Scientist: The target is a DUF2249 domain-containing protein from Hyphomicrobiales: MTPIAAETERVIDIKDIDPRHRHMIIQQLVAHLAPGASLQLVVDHDPKPLRFQLEAKHGAHCQWTYLEQGPDIWRVRLQL

The starting antibody Fv, numbered sequentially along each chain, is: VH: QVQLQESGPGLVAPSQSLSITCTVSGFSRTRSADNWVRQPPGKGLEWLGMIYSSGSTYYNSALKSRLSISKDNSKSQVFLKMNSLHTDDTARYYCAREDGAYMVYWGQGTTLTVSS VL: DIVLTQSPASLSASVGETVTITCRASGNDVYKSAWYQQKQGKSPQLLVYYLPFLADGVPSRFSGSGSGTQYSLKINSLQPDDFGSYYCQHNTLDSDTFGGGTKLEIK

Computed backbone of the complex, before any changes:
Amino acid sequence: MTPIAAETERVIDIKDIDPRHRHMIIQQLVAHLAPGASLQLVVDHDPKPLRFQLEAKHGAHCQWTYLEQGPDIWRVRLQL
Amino acid sequence: QVQLQESGPGLVAPSQSLSITCTVSGFSRTRSADNWVRQPPGKGLEWLGMIYSSGSTYYNSALKSRLSISKDNSKSQVFLKMNSLHTDDTARYYCAREDGAYMVYWGQGTTLTVSS
Amino acid sequence: DIVLTQSPASLSASVGETVTITCRASGNDVYKSAWYQQKQGKSPQLLVYYLPFLADGVPSRFSGSGSGTQYSLKINSLQPDDFGSYYCQHNTLDSDTFGGGTKLEIK
Repeated sequence: MTPIAAETERVIDIKDIDPRHRHMIIQQLVAHLAPGASLQLVVDHDPKPLRFQLEAKHGAHCQWTYLEQGPDIWRVRLQL
Repeated sequence: QVQLQESGPGLVAPSQSLSITCTVSGFSRTRSADNWVRQPPGKGLEWLGMIYSSGSTYYNSALKSRLSISKDNSKSQVFLKMNSLHTDDTARYYCAREDGAYMVYWGQGTTLTVSS
Repeated sequence: DIVLTQSPASLSASVGETVTITCRASGNDVYKSAWYQQKQGKSPQLLVYYLPFLADGVPSRFSGSGSGTQYSLKINSLQPDDFGSYYCQHNTLDSDTFGGGTKLEIK
């Protein structure tokens, strides 16, 4: 039996994902988040276009919180 | 600064094959695609195809049967081959490297004339 | 394949005017849109990406917008350096398409 860490937050390092795949993959992950669940994104720049797309699709239902703001590492928490 | 330069034959007879080399210099750590785009004289841009850093290739569906894109990472080169040339293939051929999913770095282009 | 219909094909305008160029896609993901500028005799340059975001060094008088299947490039207060051709673009994981282009000429 796998231990159920009901509040284990996934951390996704997207720096190594080809940019054309990033937005699709992250949109799919957000679309399948359970209510109250969250994930973290780690990247090497401020991911403004991704934020713009997620806010346009989900509005206030998708919370965007910066956990780290560069200059070298950017970290964001996404929560529905 | 990433820089790209195309080199090709300039003039080719119909029915022959084209080979163009794109040489990439400067720093790049992105996991990005390289693209080939052409522009006939006085006309618009036409995408030909792309190669991802992984080596996966994709082509303009109308031209796919005549196109081949490859690369040599050890030489920082990307290659375009086009078979069965027509006079309509006369154009300036560009290579372009993506940054953030869009073509940020462009070469100057090289002109191909297909003429009997 | 996505078809892009760009309009107008040509446009004459004076310095200081505001112009708008429109692109209609057969698909409905305007967030995969971009605009390129090509000055006479030069290579294309990325201008706008992911709908409203300006490429590095692009003046704020350029703006992109859109919804549904249509997106636009707006140029406020045209400058002499803005004359040239403009292309919309849409990409997918495995393809790109350019619009037919708009030649922007000084009146």

All structures and binding effects here come from computation rather than measurement.

The first step is light-chain N91F, in CDR-L3. What happens?

Colleague: The variant is expected to be a weaker binder than the start, which remains the incumbent. Phenylalanine rests against target R20, as asparagine does. Elsewhere, contacts with the target shift both ways, leaving no clear explanation.

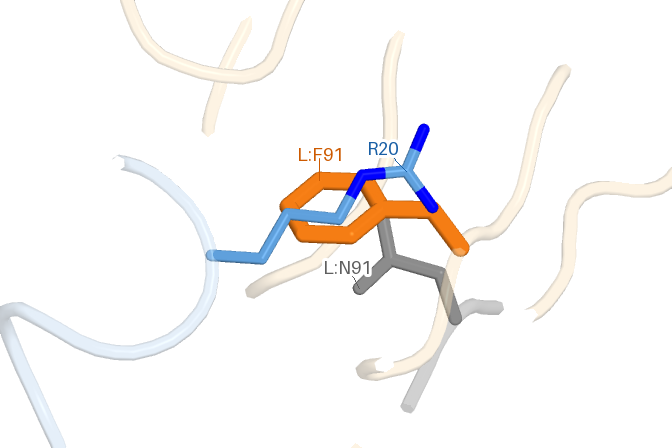
Light-chain N91F beside target R20, with the old side chain gray, the new one orange and target residues blue. Only one of the repeated predictions is pictured each time, with dashes for its possible hydrogen bonds; the discussion ignores those that don't recur across predictions.

Scientist: What about light-chain Y50W with T92Q?

Colleague: We should expect a weaker binder, so neither change stays. Tryptophan keeps tyrosine's contacts with target H23 and P49 and adds Q53, while Q92 preserves the backbone hydrogen bond to target R20. The extra bulk may fit poorly, but no lost contact accounts for the result.

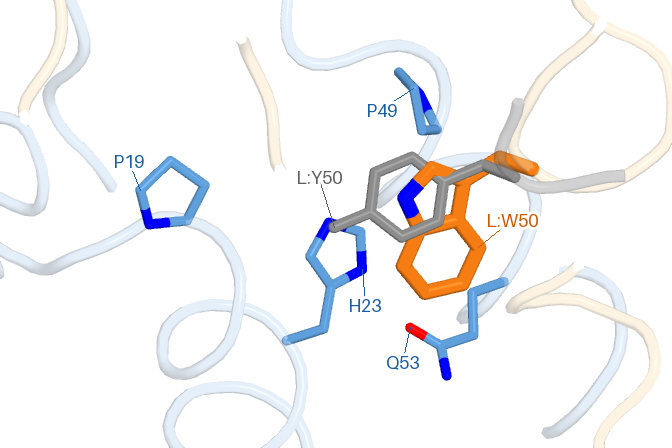
Light-chain Y50W with target P19, H23, P49 and Q53.

Scientist: And light-chain L51N together with N91I?

Colleague: A far weaker binder is expected, and the incumbent stands. Originally, L51 lies against target F52 and N91 against target R20, but the variant cannot be placed reliably. Polar asparagine may be a poor partner for an aromatic ring, though either change could be responsible.

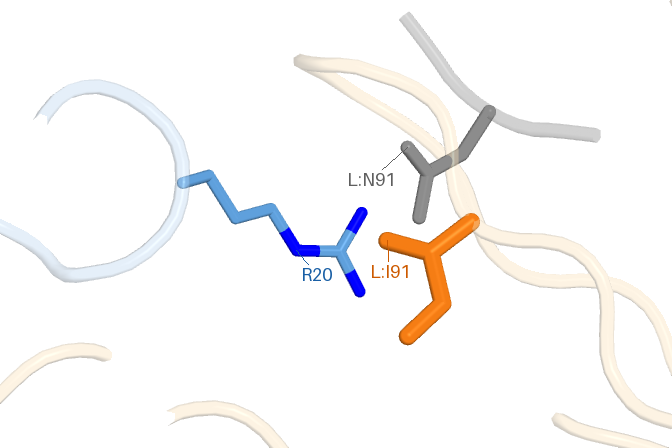
Light-chain N91I beside target R20.

Scientist: How does heavy-chain A33V, in CDR-H1, fare?

Colleague: It is expected to be a stronger binder and becomes the incumbent. Alanine has no consistent contact, whereas valine just grazes target P19 and R20. Nearby, heavy-chain R29 and R31 gain salt bridges to target D44 and D18. The branched side chain perhaps settles the loop so that those arginines reach the acids.

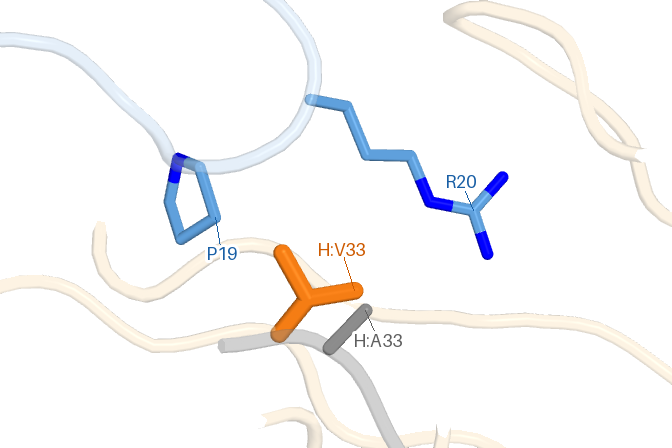
Heavy-chain A33V near target P19 and R20.

Scientist: Suppose we add heavy-chain A101E and light-chain S95T?

Colleague: That pair is expected to give a much weaker binder and is dropped. Glutamate keeps alanine's contact with target R20 and adds P19, while threonine retains serine's backbone hydrogen bond to R20. The contacts don't explain the decline, though partly burying a new charge could be costly.

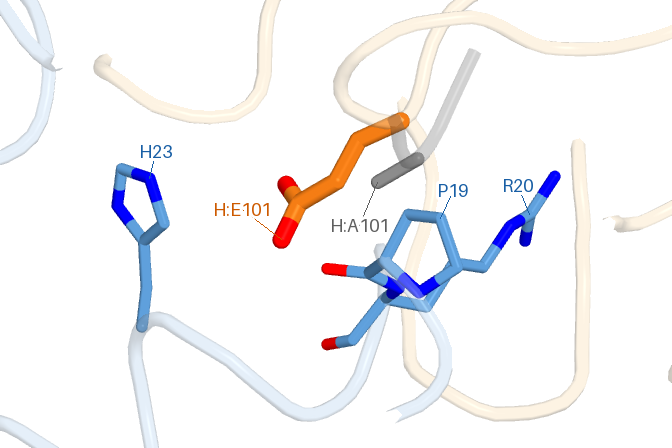
Heavy-chain A101E with target P19, R20 and H23.

Scientist: What does heavy-chain Y52L do in CDR-H2?

Colleague: It makes for a far weaker binder, as predicted, so tyrosine stays. The ring spans target D18, R20 and H21, but leucine reaches only D18. Heavy-chain S53 gains hydrogen bonds to D18, yet heavy-chain R31 loses its salt bridge there, and two other residues lose touch with R20. This spot seems to need a broad, flat side chain.

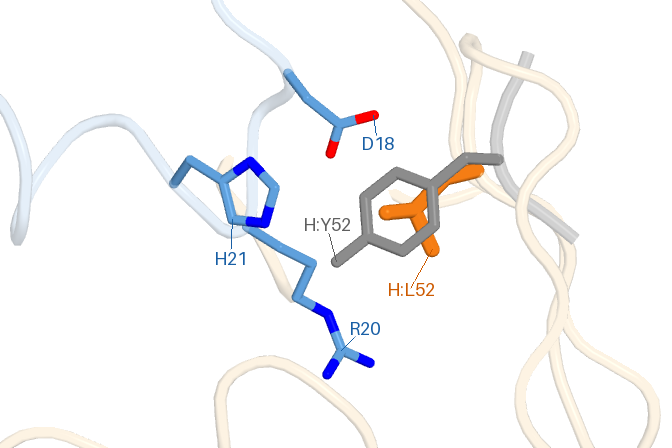
Heavy-chain Y52L with target D18, R20 and H21.

Scientist: Next is light-chain Y50Q with L93W. What is the outlook?

Colleague: A much weaker binder is expected, and both changes are discarded. In the incumbent, Y50 covers target H23 and P49, and L93 nestles against target R20, H21 and M24. The variant has no dependable binding geometry. Removing one ring or crowding in another could each be to blame.

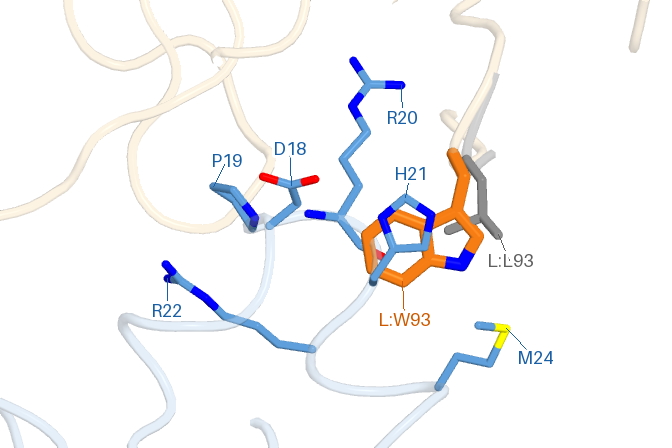
Light-chain L93W, laid onto the earlier design's pose, with target D18 through R22 and M24.

Scientist: And heavy-chain A101G alongside light-chain F53Y?

Colleague: This variant is expected to be a far weaker binder, leaving the incumbent in place. A101 touches target R20, and F53 meets target K48, P49 and F52. How the variant would dock is uncertain. Glycine might loosen CDR-H3, or the new hydroxyl might sit badly on a largely nonpolar patch.

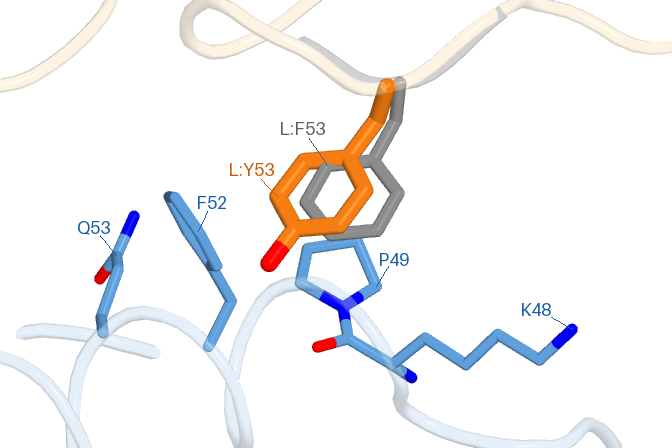
Light-chain F53Y, laid onto the earlier design's pose, with target K48, P49, F52 and Q53.

Scientist: What if heavy-chain A101D comes with light-chain D96W?

Colleague: Expect a far weaker binder; neither change is kept. Both original residues contact target R20, D96 through a salt bridge that tryptophan cannot form. Losing that charge pair is a plausible cause, but there is no trustworthy pose and the aspartate may contribute too.

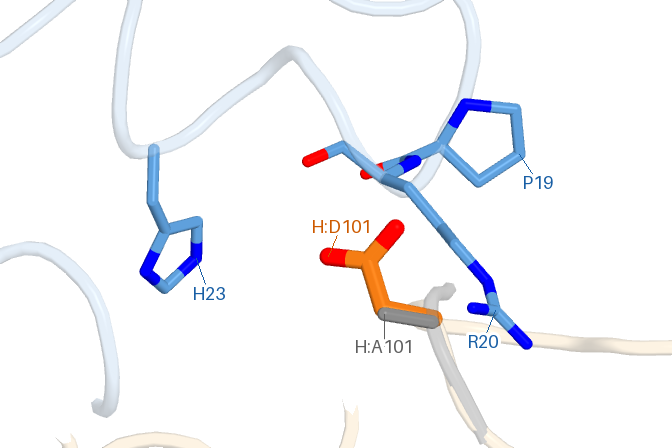
Heavy-chain A101D, laid onto the earlier design's pose, with target P19, R20 and H23.

Scientist: How about heavy-chain Y52L paired with light-chain L93N?

Colleague: The expectation is a much weaker binder, so the incumbent holds. Both original side chains press on target R20 and H21, and the variant finds no convincing placement. Y52L is already very costly alone, so this says little about asparagine at 93.

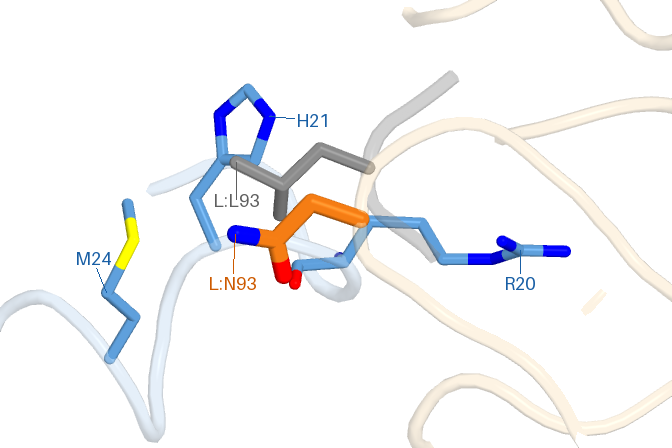
Light-chain L93N with target R20, H21 and M24.

Scientist: What happens with light-chain N91Q alone?

Colleague: It is expected to be a weaker binder and is set aside. Glutamine touches target R20 just as asparagine does, but heavy-chain Y52 loses its contact with that arginine. The longer side chain may subtly disturb the packing around it.

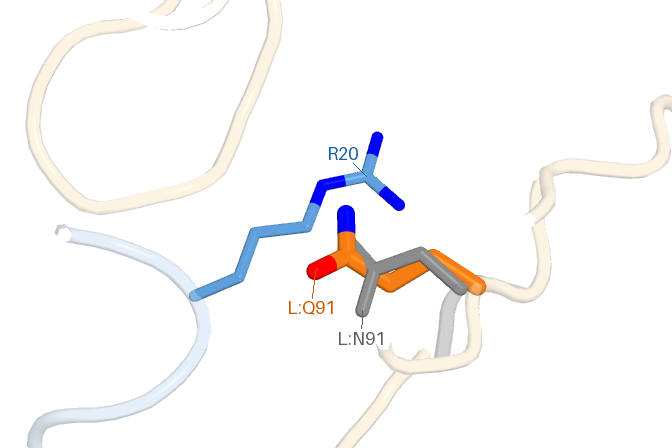
Light-chain N91Q beside target R20.

Scientist: And heavy-chain G100P, in CDR-H3, with light-chain N91F?

Colleague: Together they are expected to make a stronger binder, the new incumbent. Glycine only brushes target P19, while proline fits against P19 and R22 and makes a backbone hydrogen bond to H45. F91 maintains the contact with target R20, although heavy-chain M50 and A101 lose theirs. Heavy-chain R29 and S54 add hydrogen bonds to target D44 and D18.

Proline may stiffen the loop in a useful shape. N91F alone is unfavorable in the starting design, which points toward proline, but neither change is isolated in this background.

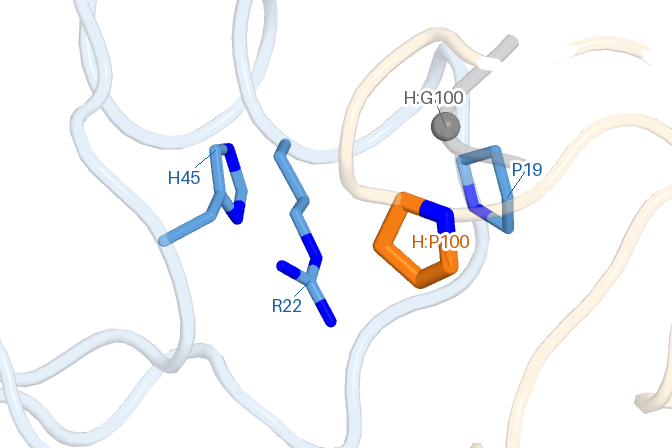
Heavy-chain G100P with target P19, R22 and H45.

Scientist: What comes of light-chain Y31F and K32Y, in CDR-L1?

Colleague: The result is expected to be a stronger binder and takes over as incumbent. F31 keeps tyrosine's contacts with target F52 and Q53 and adds H23 and P49. Where lysine has no lasting contact, Y32 leans on target H23 and hydrogen-bonds to Q53. Heavy-chain Y102 loses touch with target H45. The two rings appear to cover this helical surface more fully, though their contributions can't be separated.

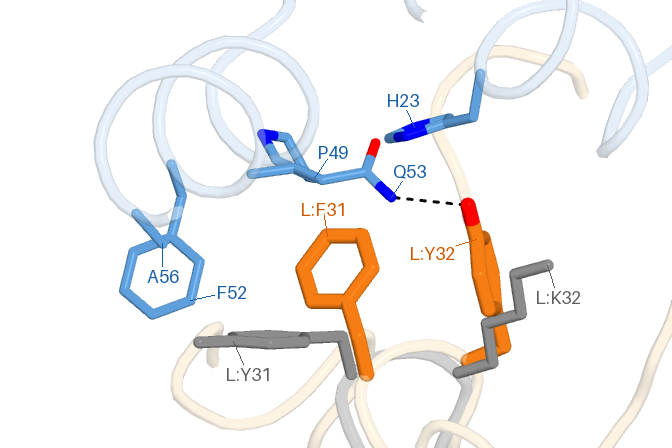
Light-chain Y31F and K32Y with target H23, P49, F52, Q53 and A56.

Scientist: How does heavy-chain P100H compare?

Colleague: With histidine, a weaker binder is expected, so proline remains. Histidine touches target H45 but gives up the backbone hydrogen bond and the contacts with P19 and R22. Heavy-chain M50 and A101 regain target R20, while heavy-chain R29 and S54 lose their added hydrogen bonds. This supports the idea that proline's compact, rigid ring organizes the site.

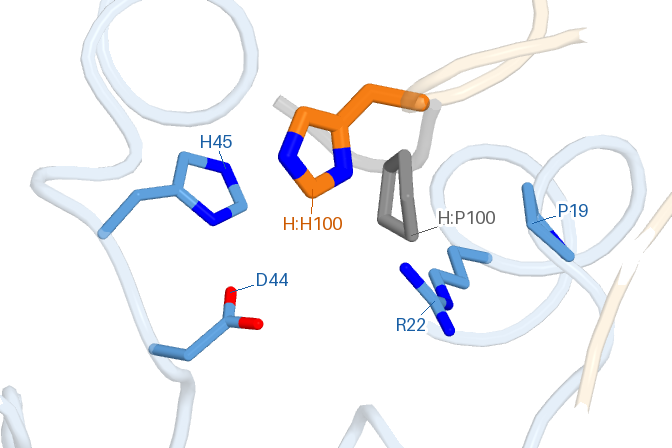
Heavy-chain P100H with target P19, R22, D44 and H45.

Scientist: And restoring two starting residues, through heavy-chain P100G and light-chain F31Y?

Colleague: That is expected to be a far weaker binder, and the incumbent is retained. Glycine again only skims target P19, losing R22 and H45, and heavy-chain R31 loses packing against target D16 and D18. Y31 gains hydrogen bonds to target H23 and the P49 backbone, evidently not enough to compensate. Losing proline is a likely cause, given the histidine result, but tyrosine may share the blame.

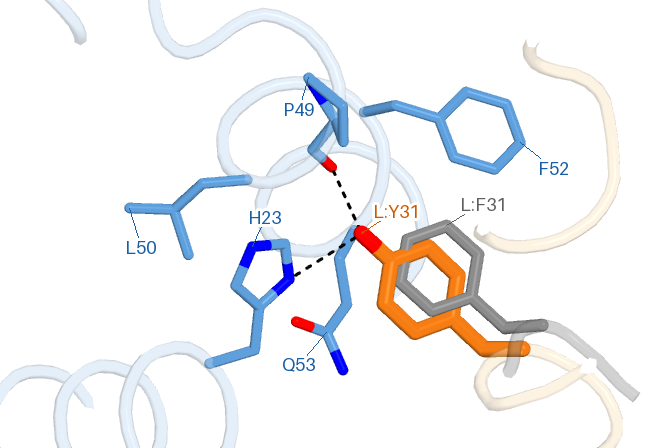
Light-chain F31Y with target H23, P49, L50, F52 and Q53.

Scientist: Which design comes out best overall?

Colleague: The one carrying heavy-chain A33V and G100P with light-chain Y31F, K32Y and N91F. It is expected to be a far stronger binder than the start, and its interface is modelled with confidence.

Its sequence is: VH: QVQLQESGPGLVAPSQSLSITCTVSGFSRTRSVDNWVRQPPGKGLEWLGMIYSSGSTYYNSALKSRLSISKDNSKSQVFLKMNSLHTDDTARYYCAREDPAYMVYWGQGTTLTVSS VL: DIVLTQSPASLSASVGETVTITCRASGNDVFYSAWYQQKQGKSPQLLVYYLPFLADGVPSRFSGSGSGTQYSLKINSLQPDDFGSYYCQHFTLDSDTFGGGTKLEIK

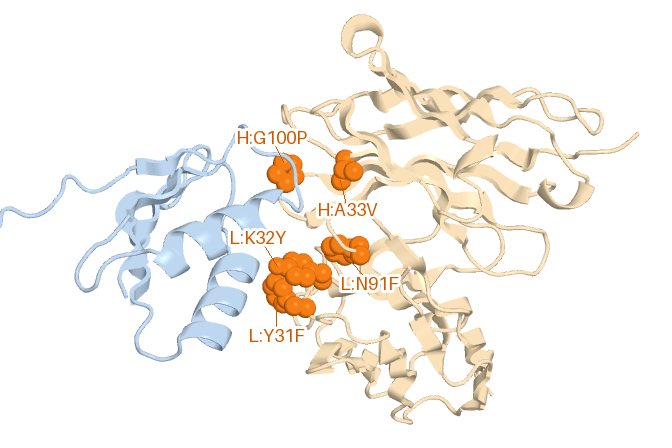
The whole final complex, with the target pale blue, the binder pale orange and side chains that differ from the start as orange spheres.

Scientist: So what does this target want from a binder?

Colleague: The predictions favor surrounding target R20 with acids at heavy-chain E98 and light-chain D96, a backbone hydrogen bond from light-chain T92, and nonpolar packing from light-chain L93. Next to it, target D18 and H21 suit the aromatic ring of heavy-chain Y52. Heavy-chain R29 and R31 supply positive charges for target D44 and D18, while target P19 takes compact nonpolar partners, heavy-chain V33 and P100. The patch formed by target H23, P49, F52 and Q53 favors aromatics at light-chain 31, 32, 50 and 53.

The predictions argue against trading heavy-chain Y52 for leucine, replacing heavy-chain P100, or putting glutamine at light-chain 91, where phenylalanine is favored only in combination. Replacements at heavy-chain A101 and light-chain 50, 51, 53, 92, 93, 95 and 96 also look risky, though that evidence comes only from paired changes. Added contacts alone are no guarantee of stronger predicted binding.